# Nanobody variants against a peptidyl-prolyl cis-trans isomerase

The nanobody covered a largely aromatic surface of its target, a peptidyl-prolyl cis-trans isomerase from Pseudomonadota. Strand and helix residues formed this surface, bordered by a glycine-rich loop and a stretch of charged side chains. All structures and binding effects described here were computed, not measured.

Target sequence: MKNWICVAATSLLALGSAHAAAETTASGLVYEAITVGTGDQPTPTDTVRVHYRGWLPETGKEFDSSIARGQPAEFPLNRVIPCWTEGVQKMKVGGKAKLVCPPSIAYGSRGAGGAIPPNATLHFEVELLGVKGK

Starting nanobody: QVQLQESGGGLVQAGGSLRLSCTTSGFTNNYQGMSWFRQAPGEEREFVGRILGKDGSTRYADSVKGRFTISRDNAKNTFYLQMNSLKTEDTAVYYCAALVGPVPEEYWGQGTQVTVSS

Predicted structure:
Amino acid sequence: MKNWICVAATSLLALGSAHAAAETTASGLVYEAITVGTGDQPTPTDTVRVHYRGWLPETGKEFDSSIARGQPAEFPLNRVIPCWTEGVQKMKVGGKAKLVCPPSIAYGSRGAGGAIPPNATLHFEVELLGVKGK
Amino acid sequence: QVQLQESGGGLVQAGGSLRLSCTTSGFTNNYQGMSWFRQAPGEEREFVGRILGKDGSTRYADSVKGRFTISRDNAKNTFYLQMNSLKTEDTAVYYCAALVGPVPEEYWGQGTQVTVSS
């Protein structure tokens, strides 16, 4: 008769969402699973295969996309911005997630590439297609 | 792995033209921006120009605007810096740099020397 105890009230915190509730981590990453994957979970040294898009929430302008290129991209998780290093490790293969990256775990006051202004919060949608070698 | 290599530097007389190349590997179209920088002896590195990955738009430093043009040849994985109406103050080592995907910092080439004689 442990089921009443096992139905801890913690599960109630997700009831108001169409997806799993968004989680804000200590780094300031906001992680929201869109589709929970069932495959492998990557580690910081893994190379991941993804479809992704990134945009500026204030303007809606997309600054990067593998979908627009029609090909998945591969990235070593230890060679990306900290937002991705942390966020993609929360995913499992087959999953899709939204990452909200405050500037402190993205490009800071410097910005990047002429398309990302200083102090920008970035939004990404990431679909984890595989972990290389698994 | 991402690599960039500049070529095409050399000695040229003032008023002349030179085209630099930046040959790339490890990416094709998934760059946010590709930039040219230059550094004269004893000086800090100076921005020359940038081409954006999303739409191919360009931006140039005022000191080179109207004289320099950035272009890309996707079939050769190469970016170009066309330098016209060269001046002695354009003498520098020229670098290409690219921001590729969600990486934290640009990848850099090793540079190519341009010397403009009077």

Numbering is sequential along each chain and follows no antibody scheme. Every mutation was made in the nanobody, on the best design so far (the current lead).

## CDR3 and the aromatic pocket

Gly101→Phe replaced a CDR3 residue that only grazed target Tyr52, Asp64, Phe75 and Tyr107. Next to the starting design, the variant was predicted to bind about equally well, and it was not kept. Phe101 made a backbone hydrogen bond to target Tyr52 and lay against Phe63, Asp64, Tyr107, Ala115 and Ile116, but the added contact brought no evident benefit.

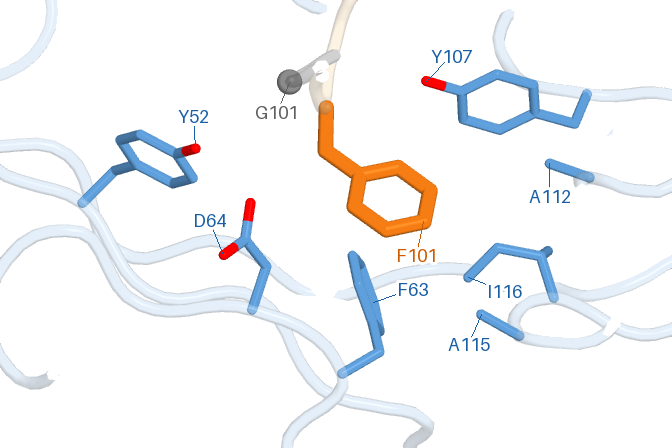
Gly101→Phe near target Tyr52, Phe63 and Tyr107, with the old residue gray, the new one orange and the target blue. In every panel, a dashed line is a polar contact in that particular model; the discussion ignores those that don't recur across predictions.

Arg50→Asn/Gly101→Trp changed the same glycine along with a CDR2 arginine that brushed target Gly113 and Gly114. According to the structural model, the pair decreased binding. No reliable pose emerged. Tryptophan may have been too bulky, although neither mutation was tested alone.

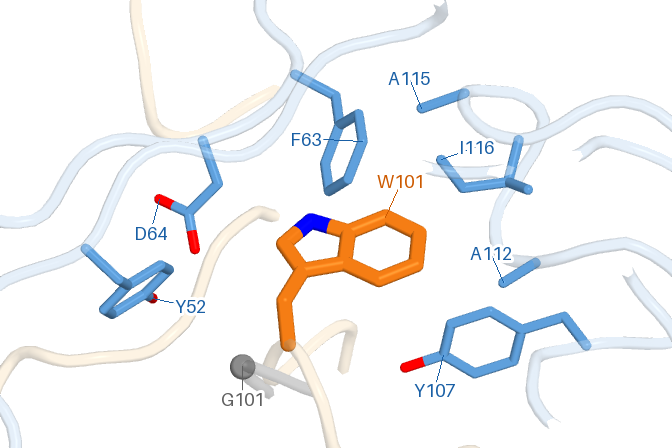
Gly101→Trp near target Tyr52, Phe63 and Tyr107.

Pro102→Gly removed a CDR3 ring that nestled against target Phe75, Val80, Ile81 and Trp84 while its backbone hydrogen-bonded to that of Ile81. Predicted affinity turned out far lower, and the binder could not be placed with confidence. Glycine probably sacrificed both nonpolar contact and the rigidity that aligned the hydrogen bond.

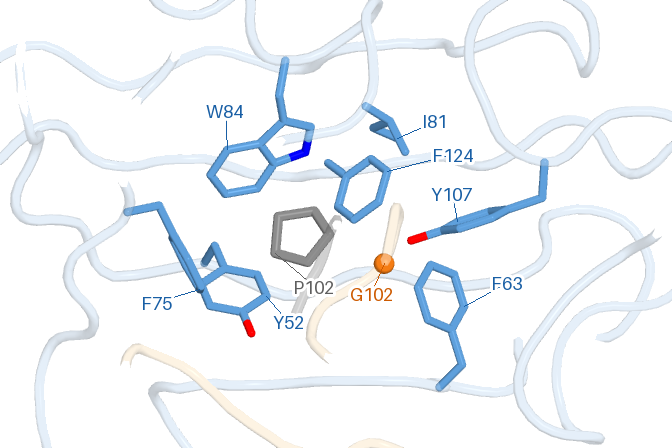
Pro102→Gly laid onto the earlier pose, near target Phe75, Ile81 and Trp84.

Val103→Glu altered the next residue, whose backbone hydrogen-bonded to target Tyr107. The computed affinity exceeded that of the current lead, and the mutation was carried forward. Glu103 kept the bond and added contact with target Phe75. The pose also shifted: binder Ser35 hydrogen-bonded to the backbone of target Gly113, while framework Phe37 and Phe47 met target Gly113 and Gly114, respectively. As no salt bridge appeared at Glu103, the gain may have come from this repositioning.

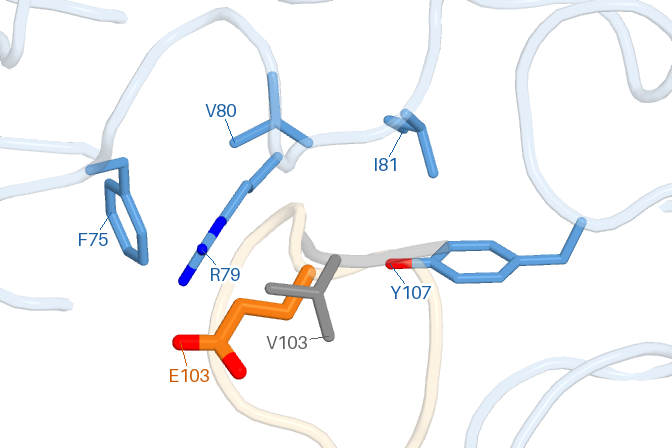
Val103→Glu near target Phe75, Arg79 and Tyr107.

## The glycine-rich loop and adjoining pocket

Arg50→Gln replaced the CDR2 arginine, now hydrogen-bonded to the backbone of target Gly114. Next to the current lead, the variant bound about equally well in the model and was not adopted. Glutamine preserved the bond, suggesting that the charge was dispensable. Binder Arg59 also bonded to that backbone, and binder Tyr31 reached target Arg69.

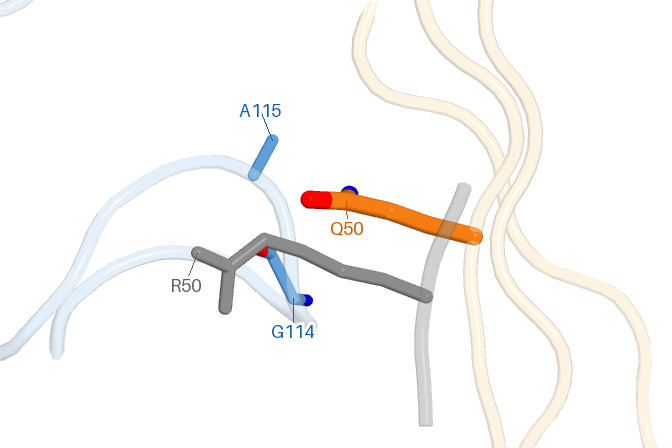
Arg50→Gln beside target Gly114 and Ala115.

Pro102→Asp exchanged the proline, still resting on target Phe75, Val80 and Trp84, for an acid. According to the model, this greatly decreased binding. The pose was uncertain, but burying a carboxylate among nonpolar residues would probably be costly.

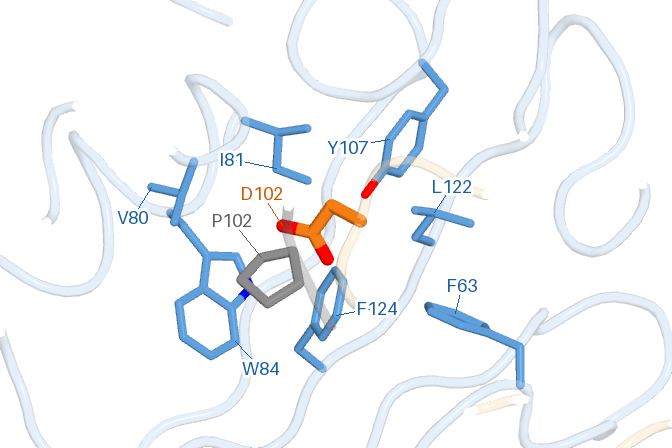
Pro102→Asp laid onto the earlier pose, near target Val80, Ile81 and Trp84.

Glu106→Leu changed a CDR3 residue that formed a salt bridge with target Arg110, touched Ala112 and Gly113, and hydrogen-bonded to the Gly113 backbone. Predicted affinity turned out much lower, with no dependable pose. The likely cause was that a leucine side chain could supply neither polar interaction.

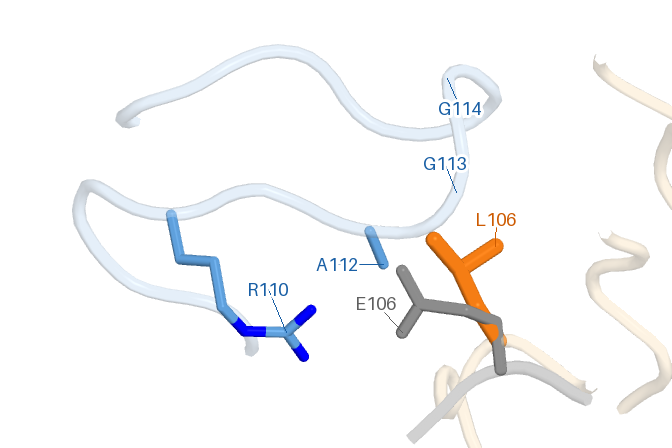
Glu106→Leu laid onto the earlier pose, near target Arg110 and Gly113.

Gly33→Val/Glu105→Asp changed a CDR1 glycine with no stable target contact and a CDR3 glutamate that scarcely reached target Arg110. The expected affinity far exceeded that of the current lead, and both mutations were retained. Val33 settled against target Gly113 and Ala115, while Asp105 formed a salt bridge with Arg110. Binder Gln32 and Arg50 gained packing, whereas Phe37 and Leu99 lost some. Added nonpolar contact and a better-placed charge could both have helped, but their shares were not separated.

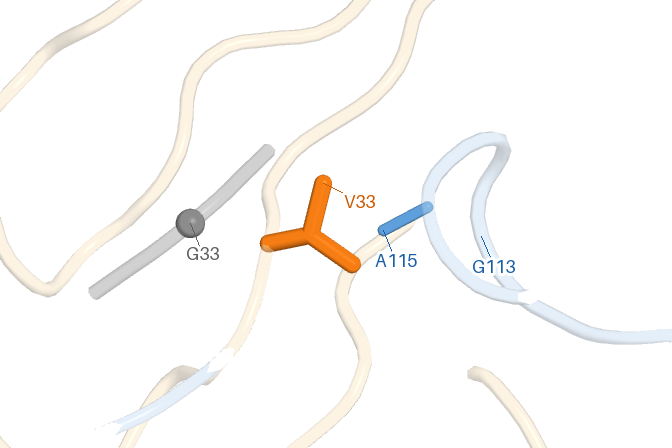
Gly33→Val near target Gly113 and Ala115, with the old binder laid onto the new pose.

## The edges of the site

Lys54→Val replaced a CDR2 lysine that lay along target Glu62, Asp64 and Ser65 and formed a salt bridge with Glu62. Next to the current lead, the variant was predicted to bind better, and it became the lead. Valine still touched target Glu62 and Asp64, binder Asp55 gained a salt bridge with target Lys61, and binder Asn29 met target Ala73. Lys54 had been close to target Lys61 in the starting design, so relief of charge repulsion may have contributed.

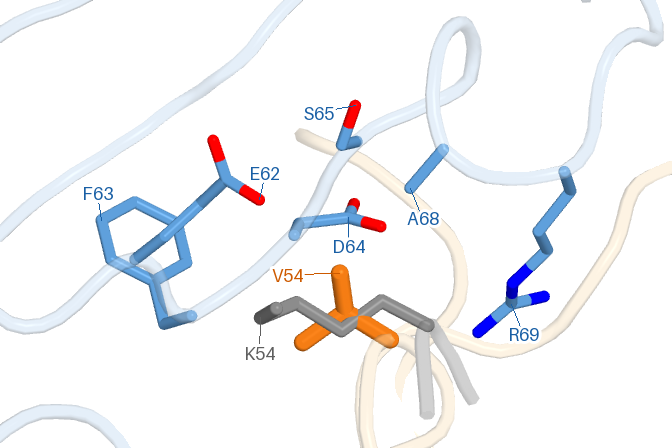
Lys54→Val near target Glu62, Asp64 and Ser65.

Glu106→Gln neutralized the glutamate, which now touched target Gly113 and bonded to its backbone. According to the model, binding was essentially unaffected, and Glu106 stayed. Gln106 made only faint contact with Gly113. Given the leucine result, polarity may have mattered more than charge, although leucine was tested before binder Asp105 was introduced.

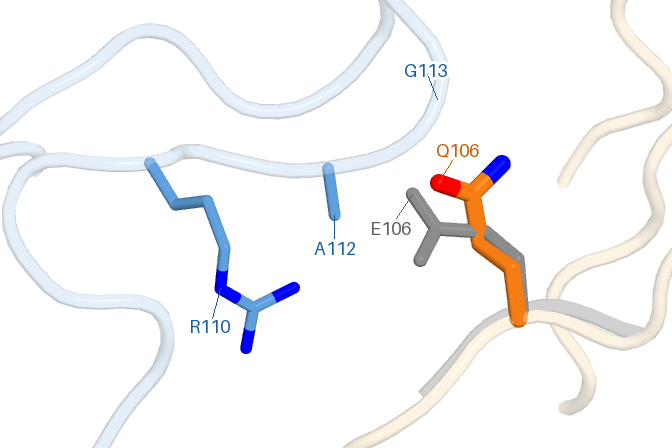
Glu106→Gln near target Arg110, Ala112 and Gly113.

Leu52→Asn altered a CDR2 residue in light contact with target Lys61, Glu62, Phe63 and Ala115. Computed affinity turned out far lower. Asn52 only skimmed target Phe63. Although CDR3 gained contacts, binder Arg50 and Arg59 lost their hold on target Gly114, and binder Val54 left target Glu62. The leucine's own contacts did not explain so large an effect; it may have supported the shape of CDR2.

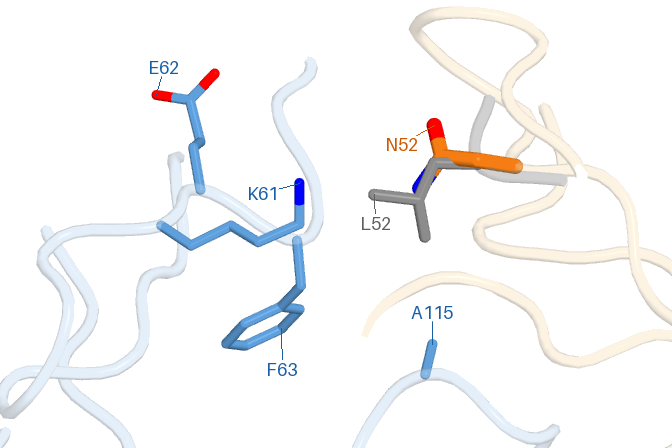
Leu52→Asn near target Lys61, Glu62, Phe63 and Ala115.

## CDR1 and the neighboring loops

Tyr31→Phe/Gln32→Leu changed a CDR1 tyrosine whose backbone hydrogen-bonded to target Arg69 and a glutamine resting on target Phe63 and Asp64. The predicted affinity roughly equaled that of the current lead, which was kept. Leu32 preserved the packing, while Phe31 only brushed Arg69. New contacts from binder Leu52, Val100 and Glu103 may have offset the lost bond.

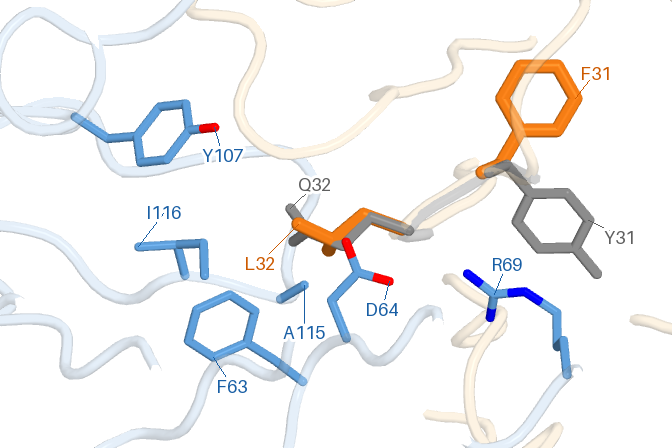
Tyr31→Phe/Gln32→Leu near target Phe63, Asp64 and Arg69.

Gly101→Ile added a branched side chain where glycine still grazed target Tyr52, Asp64, Phe75 and Tyr107. Next to the current lead, the variant was predicted to bind worse. Ile101 bonded through its backbone to target Tyr52 and contacted Phe63, Ile116 and Phe124. Despite other gains, binder Gln32 lost target Phe63 and binder Leu99 lost target Tyr107. Since phenylalanine had been tolerated in the starting design, branching near the backbone was a likelier problem than size alone.

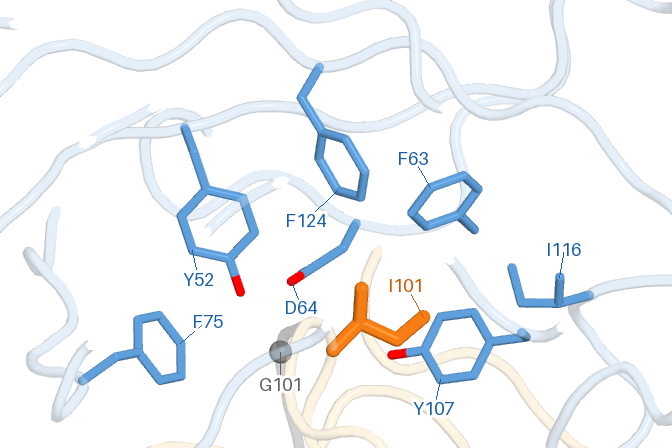
Gly101→Ile near target Tyr52, Phe63, Ile116 and Phe124.

Asp55→Glu/Pro102→Tyr lengthened the CDR2 acid paired with target Lys61 and replaced the proline seated against target Phe75, Val80 and Trp84. According to the model, the pair sharply decreased binding. Glu55 lost the salt bridge. Tyr102 kept the backbone bond to target Ile81 and added contacts including Tyr52, Phe63 and Asp64, but left Val80 and Trp84. Binder Asn29 also came away from target residues 73–75. Either mutation could have been responsible, though the result matched the other proline replacements.

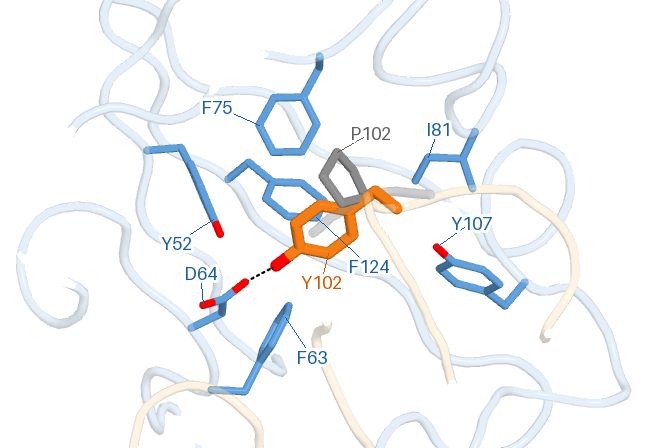
Pro102→Tyr near target Tyr52, Asp64, Phe75 and Ile81.

Gln32→Lys/Val33→Leu changed the CDR1 glutamine on target Phe63 and Asp64 and the valine on target Gly113 and Ala115. Modeled affinity turned out lower. Lys32 held no lasting contact despite the nearby acid, and Leu33 retained only Ala115. Both side chains may have fitted poorly, but their effects were not isolated.

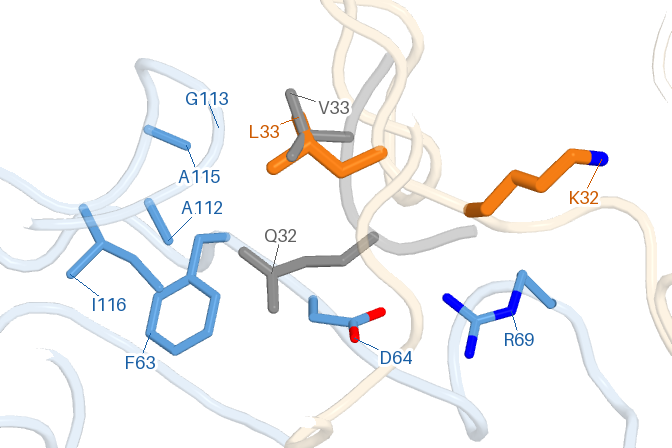
Gln32→Lys/Val33→Leu near target Phe63, Asp64, Gly113 and Ala115.

Arg59→Leu replaced a CDR2 arginine hydrogen-bonded to the backbone of target Gly114. The computed affinity about equaled that of the current lead, and Arg59 stayed. Leu59 hardly reached Gly114, while binder Asn30 gained a hydrogen bond to target Arg69. The original bond was perhaps of little value, or its loss was compensated.

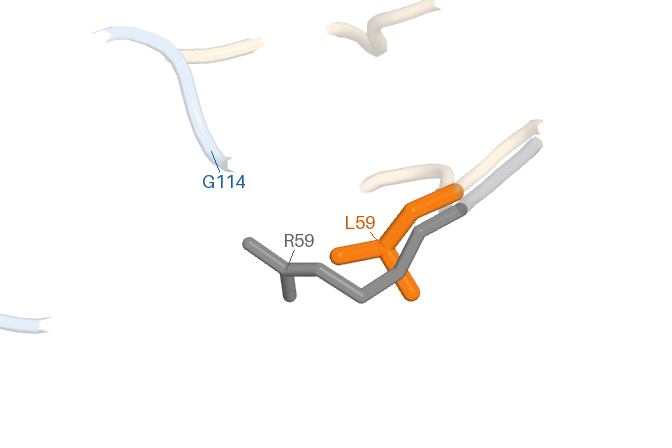
Arg59→Leu beside target Gly114.

## The whole interface

The best design carried Gly33→Val/Lys54→Val/Val103→Glu/Glu105→Asp and was predicted to bind far better than the start, with a confidently modeled interface.

Final nanobody: QVQLQESGGGLVQAGGSLRLSCTTSGFTNNYQVMSWFRQAPGEEREFVGRILGVDGSTRYADSVKGRFTISRDNAKNTFYLQMNSLKTEDTAVYYCAALVGPEPDEYWGQGTQVTVSS

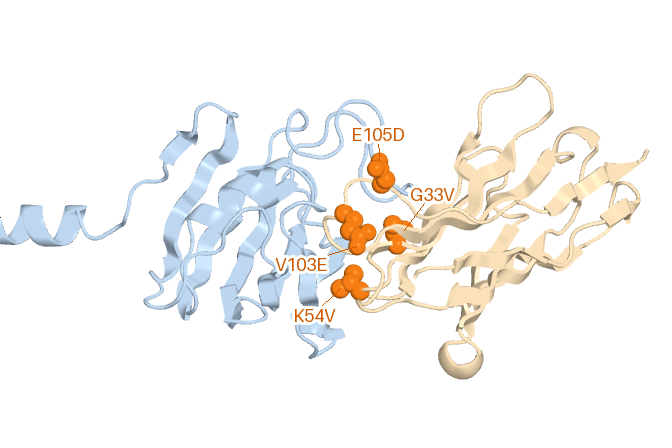
The final complex, with the target pale blue, the binder pale orange and the side chains that differ from the start as orange spheres.

The predictions favored a binder anchored by Pro102, with its ring against target Phe75, Val80 and Trp84 and its backbone bonded to Ile81, and with glutamate next door at 103. Along the target's glycine-rich loop, they favored compact Val33 together with Asp105, and a polar side chain at binder position 106. In CDR2, they favored nonpolar Leu52 and Val54, with Asp55 facing target Lys61.

Binder positions 31, 32, 50 and 59 tolerated some substitutions, and enlarging Gly101 brought no predicted gain. The changes to avoid were replacement of Pro102, asparagine at 52, lysine at 54, isoleucine at 101, leucine at 106, and Lys32 combined with Leu33.